The target is the (S)-ureidoglycine aminohydrolase cupin domain-containing protein from Betaproteobacteria.

Target sequence: MTAPRLIDFKTEPAPSHDRPRPDRLVSGNPDRTTWTHYSAQHGDFDCGIWACEPGAWRIAFPAGKEEFFHIISGRIRISDDSGQASEFGPGDACVIPGGFTGVFQVLDPVRKYFVVIDRDAARQA

Starting minibinder sequence: QDFDMSGFSKEDAKKVLDFIERIEKALKTRDKKLLDELRKEAESYKGSPIFEILKYSRNMAYRALNDEDMGQAIFLQLSRDIVKYKKELEERAK

Folding the sequences together gives this model.
């Protein structure tokens, strides 16, 4: 049995790039960059750093997916379906809970630490 | 993700390789039903040395197909992992 080792974020992993699905897009067409620093052994937990150009898209988290983030730089606004919105800038943290639906908007080019879990990955269909 | 394969028998390596190839097929064809079958197969190996790599590979594949925001990042990570796993598994299966 191999003893677990600490994972620091000092070495940058290879990035992934994508854009919001066209049918979710609200404004812009932002490039999103993900640096995944760790994926847990059960495949249900990832963390790293994420960056995004200004733009907005609809999000809908399944019940088993949750995200914690901490803003490094830039500014975002997240609104729910009732129209309530919160803004987050450098030093702010947030949890997007399972089942959340709304709009994720990048106001200024953003970088954030993120942690995502997905409990549904392990469930029966 | 790295897995310690030093304890895999030749038969273990063949089983994992076959499973991973079916994961790749499910990703290519977006076959969610196959992924559910593979989830059940992986769970049948609980306690086996191969359980963790099967569970990881299947769960990442499921998320690659189903996570609208992380899916591409997860797919890329799993693709890199699979290249690495296949190299070692093919040697061990000889």
């Amino acid at each position: 049995m191999t003893a677990p080792r600490l994972i620091d974020f000092k070495t940058e992993p290879a990035p992934s790039h994508d854009r919001p699905r066209p049918d979710r897009l609200v404004s812009g067409n932002p490039d999103r960059t993900t640096w995944t620093h760790y994926s847990a052994q059960h495949g249900d937990f990832d963390c790293g750093i994420w960056a995004c150009e200004p733009g907005a898209w609809r999000i809908a988290f399944p019940a088993g997916k949750e995200e914690f983030f901490h803003i490094i730089s830039g500014r975002i606004r997240i609104s729910d379906d009732s129209g309530q919105a919160s803004e987050f800038g450098p030093g702010d943290a947030c949890v997007i809970p399972g089942g959340f639906t709304g709009v994720f908007q990048v106001l200024d080019p953003v970088r954030k630490y993120f942690v995502v879990i997905d409990r549904d990955a392990a469930r029966q269909a | 993700q790295d897995f310690d394969m030093s304890g895999f028998s030749k038969e273990d390596a063949k089983k994992v390789l076959d499973f991973i190839e079916r994961i790749e097929k499910a990703l290519k064809t977006r076959d969610k039903k196959l992924l559910d079958e593979l989830r059940k197969e992986a769970e049948s190996y609980k306690g086996s040395p191969i359980f963790e790599i099967l569970k990881y590979s299947r769960n990442m594949a499921y998320r690659a197909l189903n996570d609208e925001d992380m899916g591409q990042a997860i797919f890329l990570q799993l693709s890199r992992d699979i290249v690495k796993y296949k190299k070692e598994l093919e040697e061990r299966a000889k």

All structures and binding outcomes here are computed predictions, with no experiment behind them.

## Positions 67 and 69

Would Asp67Gly + Asp69Lys strengthen the starting binder's predicted grip on the target? No, the modelled grip is far weaker. Originally, binder Asp67 forms a salt bridge with target Lys65, and binder Asp69 pairs with the target's Arg32 and Lys65. The variant cannot be placed reliably on the target.

Removing acids and putting a lysine beside these positive charges is a plausible cause, and glycine may also loosen the loop, but the two mutations cannot be judged separately. The start remains the parent sequence, the best design so far and the basis for each comparison.

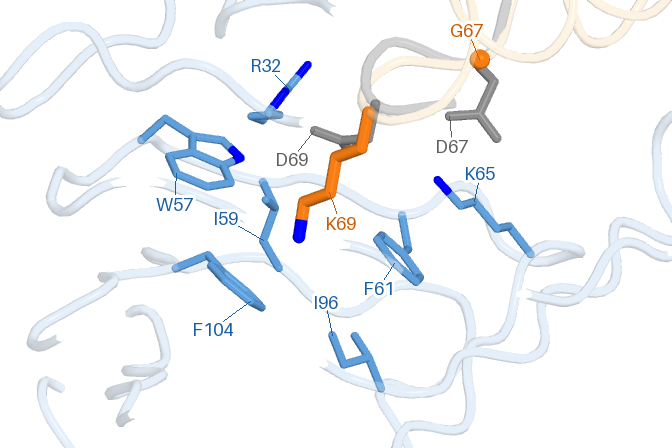
Asp67Gly + Asp69Lys laid onto the earlier design's pose, with old side chains in gray, new ones in orange, and target residues including Arg32, Trp57 and Lys65 in blue. Only one of the repeated predictions is pictured each time, with dashes for its possible hydrogen bonds; the discussion ignores those that don't recur across predictions.

## Position 36

Does Asp36Glu improve the binder's predicted affinity? No, computed affinity is steady. In the binder's second helix, Asp36 rests against target Ala125, which the longer glutamate only grazes. The charge is conserved and the contact seems to matter little, so Asp36 stays.

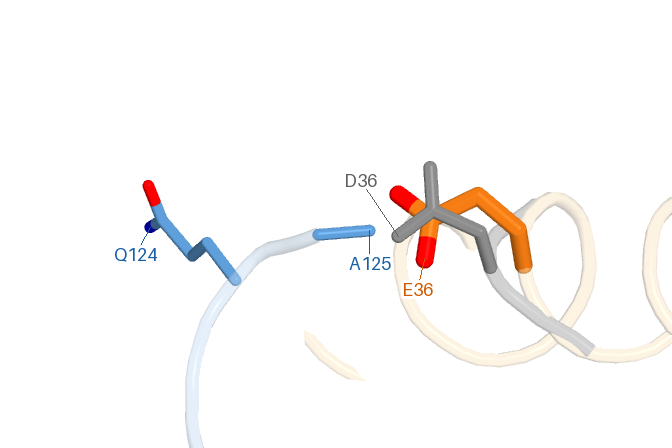
Asp36Glu beside target Gln124 and Ala125.

## Arginine at 55

Which way does Lys55Arg shift predicted affinity? Upward; affinity is expected to rise. Both side chains lie against target His42 from the binder's third helix. The new contact appears elsewhere, as the backbone of binder Asp2 gains a hydrogen bond to target Gln41. Arginine may subtly change how the binder sits on this target loop. The variant becomes the parent sequence.

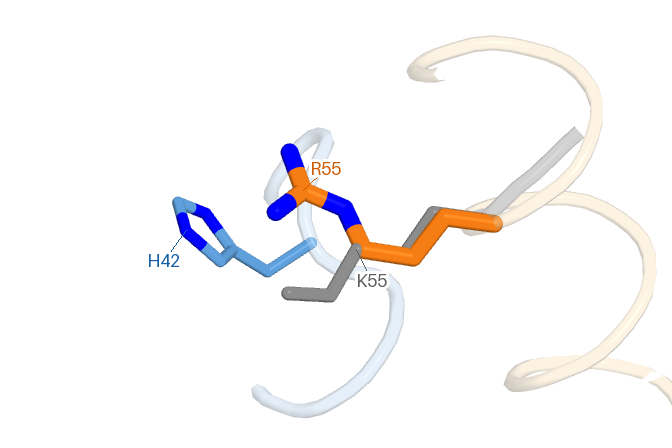
Lys55Arg beside target His42.

## Tyrosine at 59

Would Asn59Tyr tighten the modelled grip? No, predicted binding is much weaker, and Asn59 stays. From the binder's third helix, this asparagine hydrogen bonds to the backbone of target His42 and nestles against target Gly43 and Ala121. With tyrosine, no dependable bound arrangement emerges. A large ring probably cannot fit where the binder comes so close to the target's backbone.

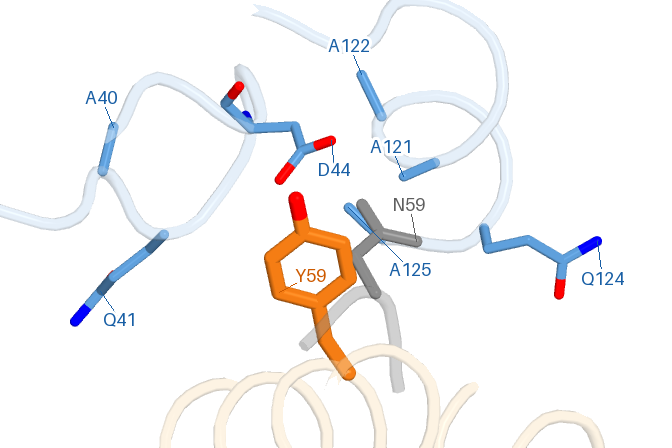
Asn59Tyr among target residues including Gln41, Asp44 and Ala121.

## Positions 39 and 80

Does Arg39Lys + Arg80Ala improve computed affinity? No, the prediction hardly moves. Binder Arg39 only skims the target's C-terminal end, while lysine hydrogen bonds to the backbone of target Arg123 and meets Gln124. Alanine gives up binder Arg80's faint contact with target Ala14. Gains and losses may cancel, or both may be unimportant. Neither mutation is kept.

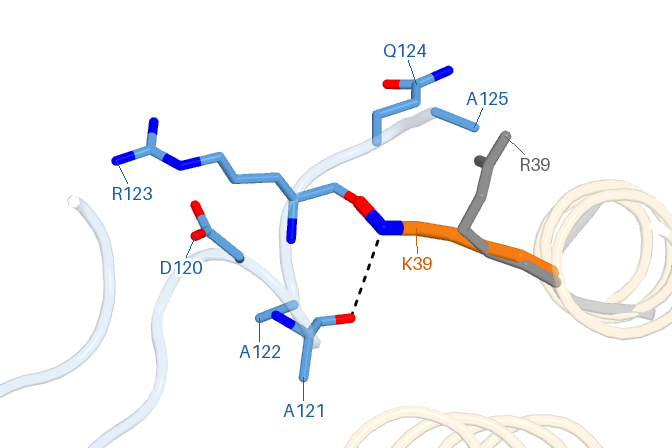
Arg39Lys beside target residues Asp120 through Ala125.

## Valine at 59

In which direction does Asn59Val move predicted affinity? Neither; it is expected to stay about level. Valine loses the hydrogen bond to the backbone of target His42 but still touches target Gly43 and now meets Ala122. Binder Arg55 and Arg58 gain hydrogen bonds to the target, which may compensate. Set beside the tyrosine result, this suggests that size matters more at position 59 than polarity. The parent sequence keeps asparagine.

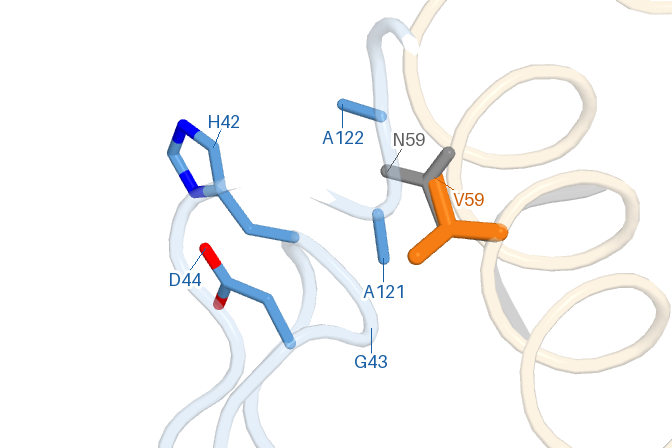
Asn59Val with target residues including His42, Gly43 and Ala122.

## Position 76

Would Leu76Asp strengthen the predicted hold on the target? Yes, modelled binding strengthens. In the binder's fourth helix, Leu76 simply leans on target Ser16. Aspartate keeps that contact and adds a hydrogen bond, and a carboxylate is plausibly a better partner for a small polar residue than a hydrocarbon is. Elsewhere, binder Arg55 gains a hydrogen bond to target His42, and binder Arg80 settles against target Ala14. Asp76 joins the parent sequence.

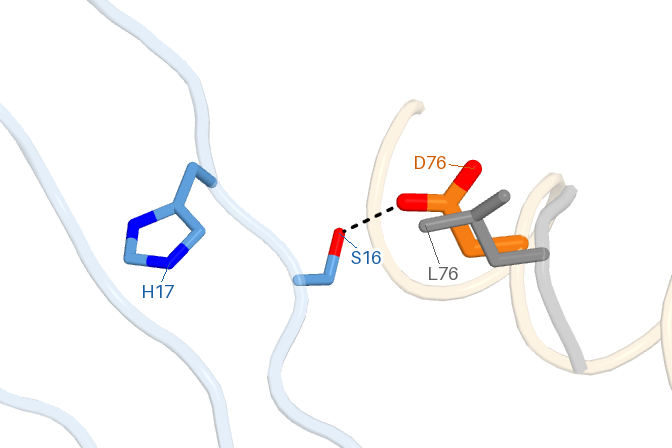
Leu76Asp beside target Ser16 and His17.

## Positions 55 and 60

Does Arg55Lys + Met60Thr improve predicted affinity? No, computed affinity drops, and the pair is set aside. Lysine still touches and hydrogen bonds to target His42, but the backbone of binder Asp2 loses its bond to target Gln41. The short threonine scarcely reaches target Gly43, where methionine rests. Undoing the earlier arginine gain probably contributes, though threonine, a relatively poor helix former, may carry its own cost.

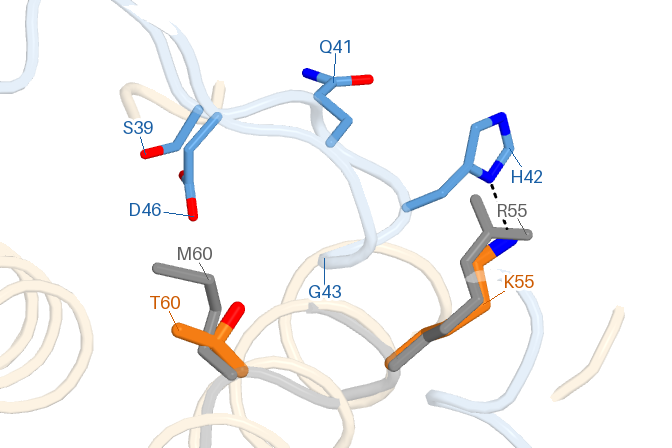
Arg55Lys + Met60Thr near target residues including Gln41, His42 and Gly43.

## Position 45

Which way does Tyr45Lys push modelled affinity? Neither way; the prediction is essentially unchanged. Neither tyrosine nor lysine makes lasting contact with the target from this spot in the binder's second helix, which likely explains why so different a side chain is tolerated. Tyr45 stays.

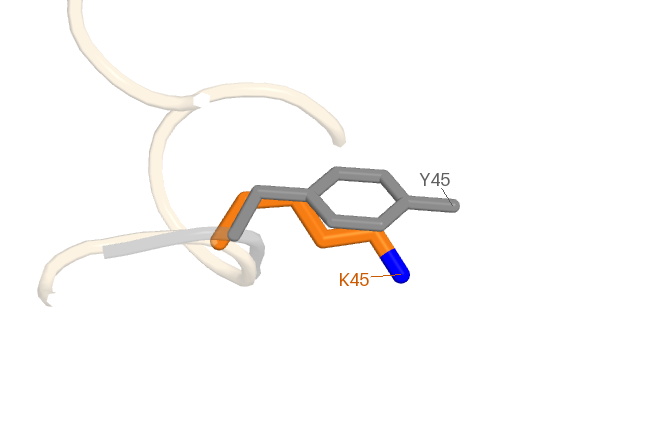
Tyr45Lys, with no target residue close enough to be drawn.

## Positions 1 and 77

Would Gln1Ala + Gln77Val firm up the predicted grip? Yes, computed binding is stronger. At the binder's N-terminus, alanine contacts target Gln41 as glutamine does. In the fourth helix, binder Gln77 only brushes target Thr36 and Ser39, whereas valine sits against Thr36, perhaps suiting that threonine's methyl group.

Valine is the tempting explanation, but neither mutation is tested alone. The gain comes even though binder Arg55 loses its hydrogen bond to target His42. Both mutations enter the parent sequence.

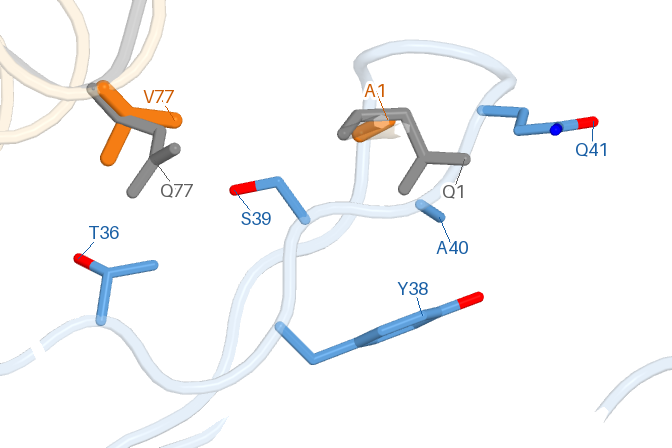
Gln1Ala + Gln77Val with target residues including Thr36, Ser39 and Gln41.

## Position 43

Does Glu43His raise the expected affinity? No, predicted affinity holds steady. Glu43, in the binder's second helix, has no persistent partner on the target, and histidine makes only glancing contact with target Gln124 and Ala125. That seems too little to matter, and the mutation is not kept.

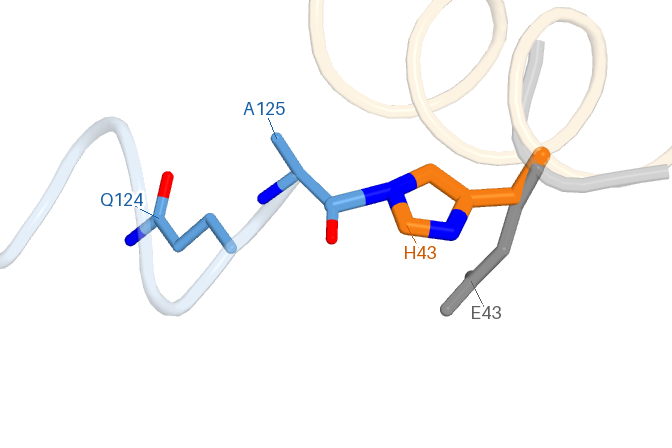
Glu43His near target Gln124 and Ala125.

## Tryptophan at 69

Where does Asp69Trp send predicted affinity? Neither up nor down; it is computed to be about the same. In the parent sequence, binder Asp69 forms a salt bridge with target Arg32 and a hydrogen bond with target Trp57. Tryptophan instead bonds to Arg32 through its own backbone and lies among the target's Trp50, Trp57, Ile59, Phe61 and Phe104. The hydrophobic contact may roughly repay the lost charge pairing. Asp69 stays.

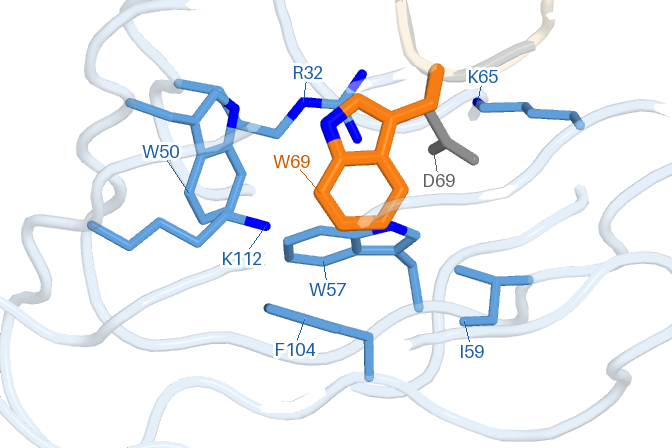
Asp69Trp among target residues including Arg32, Trp50, Trp57 and Phe104.

## Positions 2 and 55

Would Asp2Glu + Arg55Leu strengthen the modelled grip? No, predicted binding stays roughly where it is. Binder residue 2 bonds to target Gln41 through its backbone, which glutamate also does, and leucine takes over arginine's contact with target His42. Position 55 apparently does not require a positive charge. The parent sequence is unchanged.

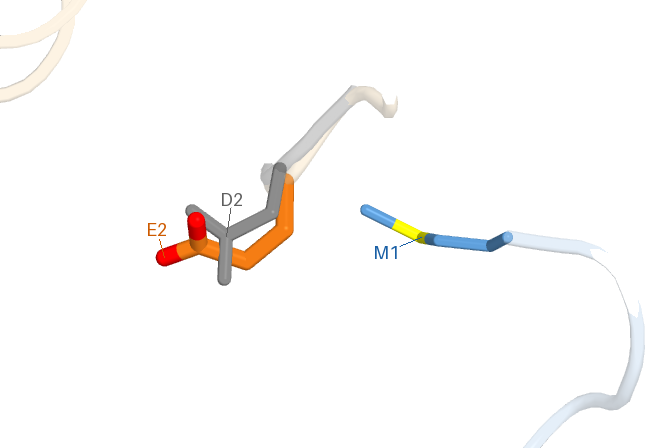
Asp2Glu near target Met1.

## Tyrosine at 39

Does Arg39Tyr improve computed affinity? No, the prediction is level. Binder Arg39 only flicks past target Gln124, while tyrosine rests on target Ala122 and hydrogen bonds to its backbone. As in the variant with lysine here, added contact with the target's C-terminal end brings no predicted benefit, possibly because chain ends tend to be mobile. Arg39 is retained.

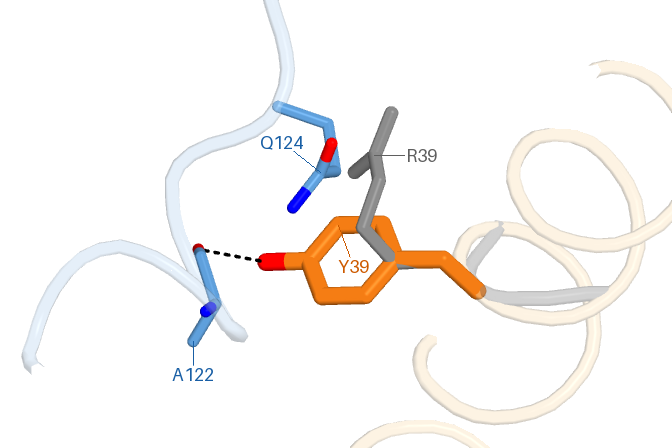
Arg39Tyr beside target Ala122 and Gln124.

## Positions 46 and 73

Which way does Lys46Arg + Ala73Gly shift expected affinity? Neither way; modelled affinity is much the same. Binder loop residue 46 has no stable target contact in either form. In the binder's fourth helix, glycine loses alanine's contact with target Thr34 and only grazes target Ser16. The contacts do not explain why that loss is tolerated. Neither mutation is carried forward.

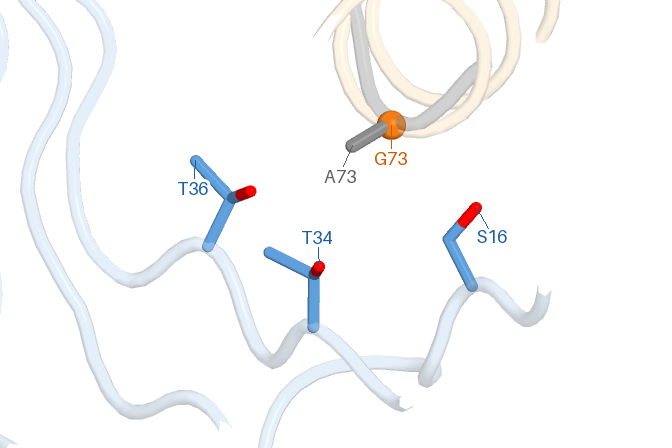
Ala73Gly with target Ser16, Thr34 and Thr36.

## Isoleucine at 55

Would Arg55Ile tighten the predicted hold? No, computed binding stays about the same. Isoleucine lies against target His42, as arginine and leucine do. Lysine makes that contact too yet fares worse than arginine, so touching the histidine cannot by itself explain the preferences here. The parent sequence keeps Arg55.

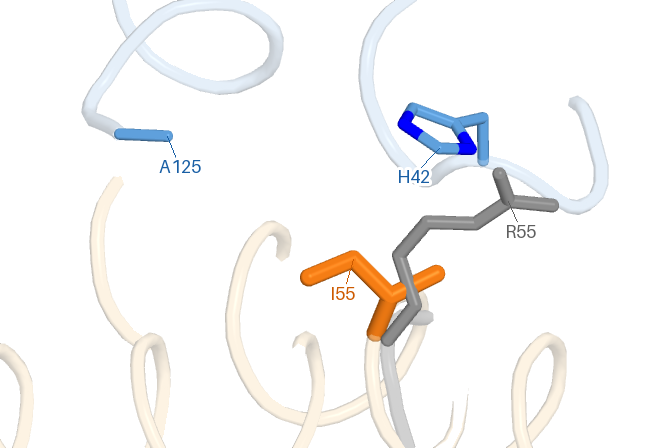
Arg55Ile with target His42 and Ala125.

## Positions 3 and 58

Does Phe3Ser + Arg58Leu improve modelled affinity? No, predicted affinity falls, and the parent sequence stands. Binder Phe3 lies against target Gln41. Serine loses that contact, and the backbone hydrogen bond from binder Asp2 to Gln41 also disappears. Leucine gives up only a faint touch between the binder's third helix and target Gln124. Losing the ring that may steady the binder's N-terminus seems the likelier cause, although the mutations are not tested apart.

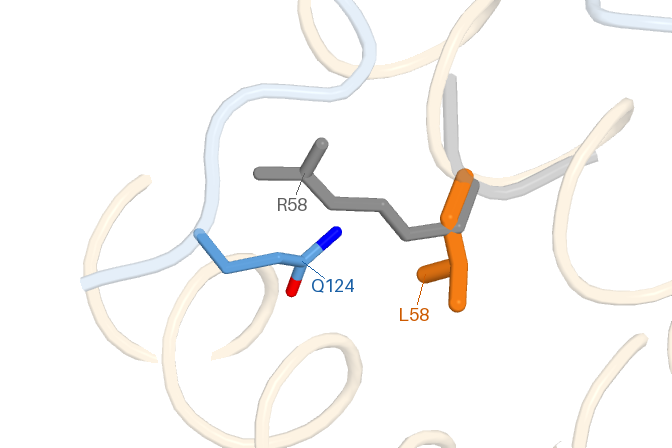
Arg58Leu near target Gln124.

## Positions 60 and 70

In which direction does Met60Asn + Met70Leu move predicted affinity? Neither; it is expected to be about unchanged. Asparagine preserves the contact with target Gly43. In the binder's fourth helix, leucine keeps methionine's contact with target Phe114 and also reaches target Asp46 and Val116. Binder Arg63 gains a salt bridge with target Asp118, while binder Tyr56 and Arg80 lose contact with target Gly43 and Ala14, respectively. These shifts may offset one another, and the pair is not kept.

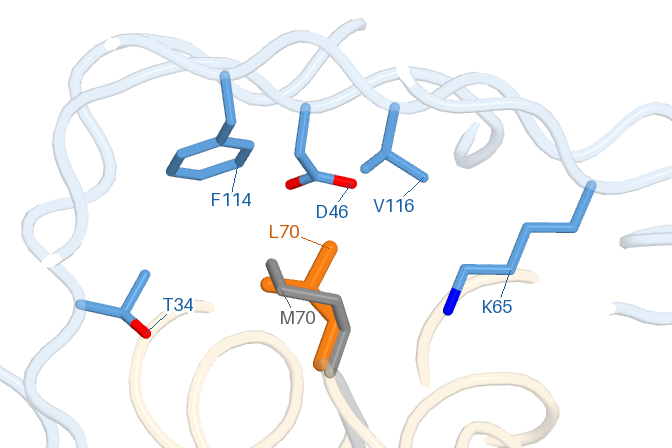
Met70Leu among target residues including Asp46, Phe114 and Val116.

## What this target wants

The best design overall carries Gln1Ala + Lys55Arg + Leu76Asp + Gln77Val. It is predicted to bind far better than the start, with a confidently modelled interface.

Final sequence: ADFDMSGFSKEDAKKVLDFIERIEKALKTRDKKLLDELRKEAESYKGSPIFEILRYSRNMAYRALNDEDMGQAIFDVLSRDIVKYKKELEERAK

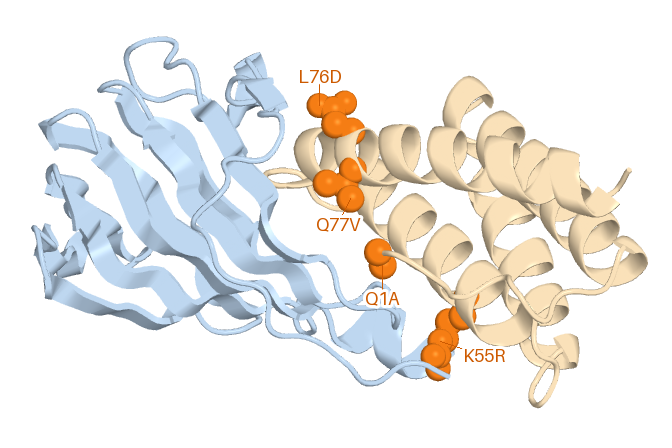
The whole final complex, with the target in pale blue, the binder in pale orange and side chains that differ from the start as orange spheres.

The predictions favor a close fit around the target loop from Gln41 to Gly43, supplied by the binder's first three residues and by Arg55, Tyr56, Asn59, Met60 and Arg63. Position 55 does better with arginine than lysine and also accepts leucine or isoleucine. Position 59 suits a compact side chain such as asparagine or valine.

They also favor complementary charges. Binder Asp67, Glu68 and Asp69 face the target's Lys65, Arg21, Arg24 and Arg32, and binder Arg63 pairs with target Asp46. Tryptophan is a comparable alternative at binder position 69. Along the fourth helix, the preferred design has a hydrophobic residue at 70 against target Phe114, an aspartate at 76 to hydrogen bond with target Ser16, and a valine at 77 against target Thr36, whose benefit is seen only alongside binder Ala1.

Extra contacts with the target's C-terminal end offer little predicted reward. In the binder, the predictions argue against a bulky ring at 59 and against three combinations: glycine at 67 with lysine at 69, lysine at 55 with threonine at 60, and serine at 3 with leucine at 58.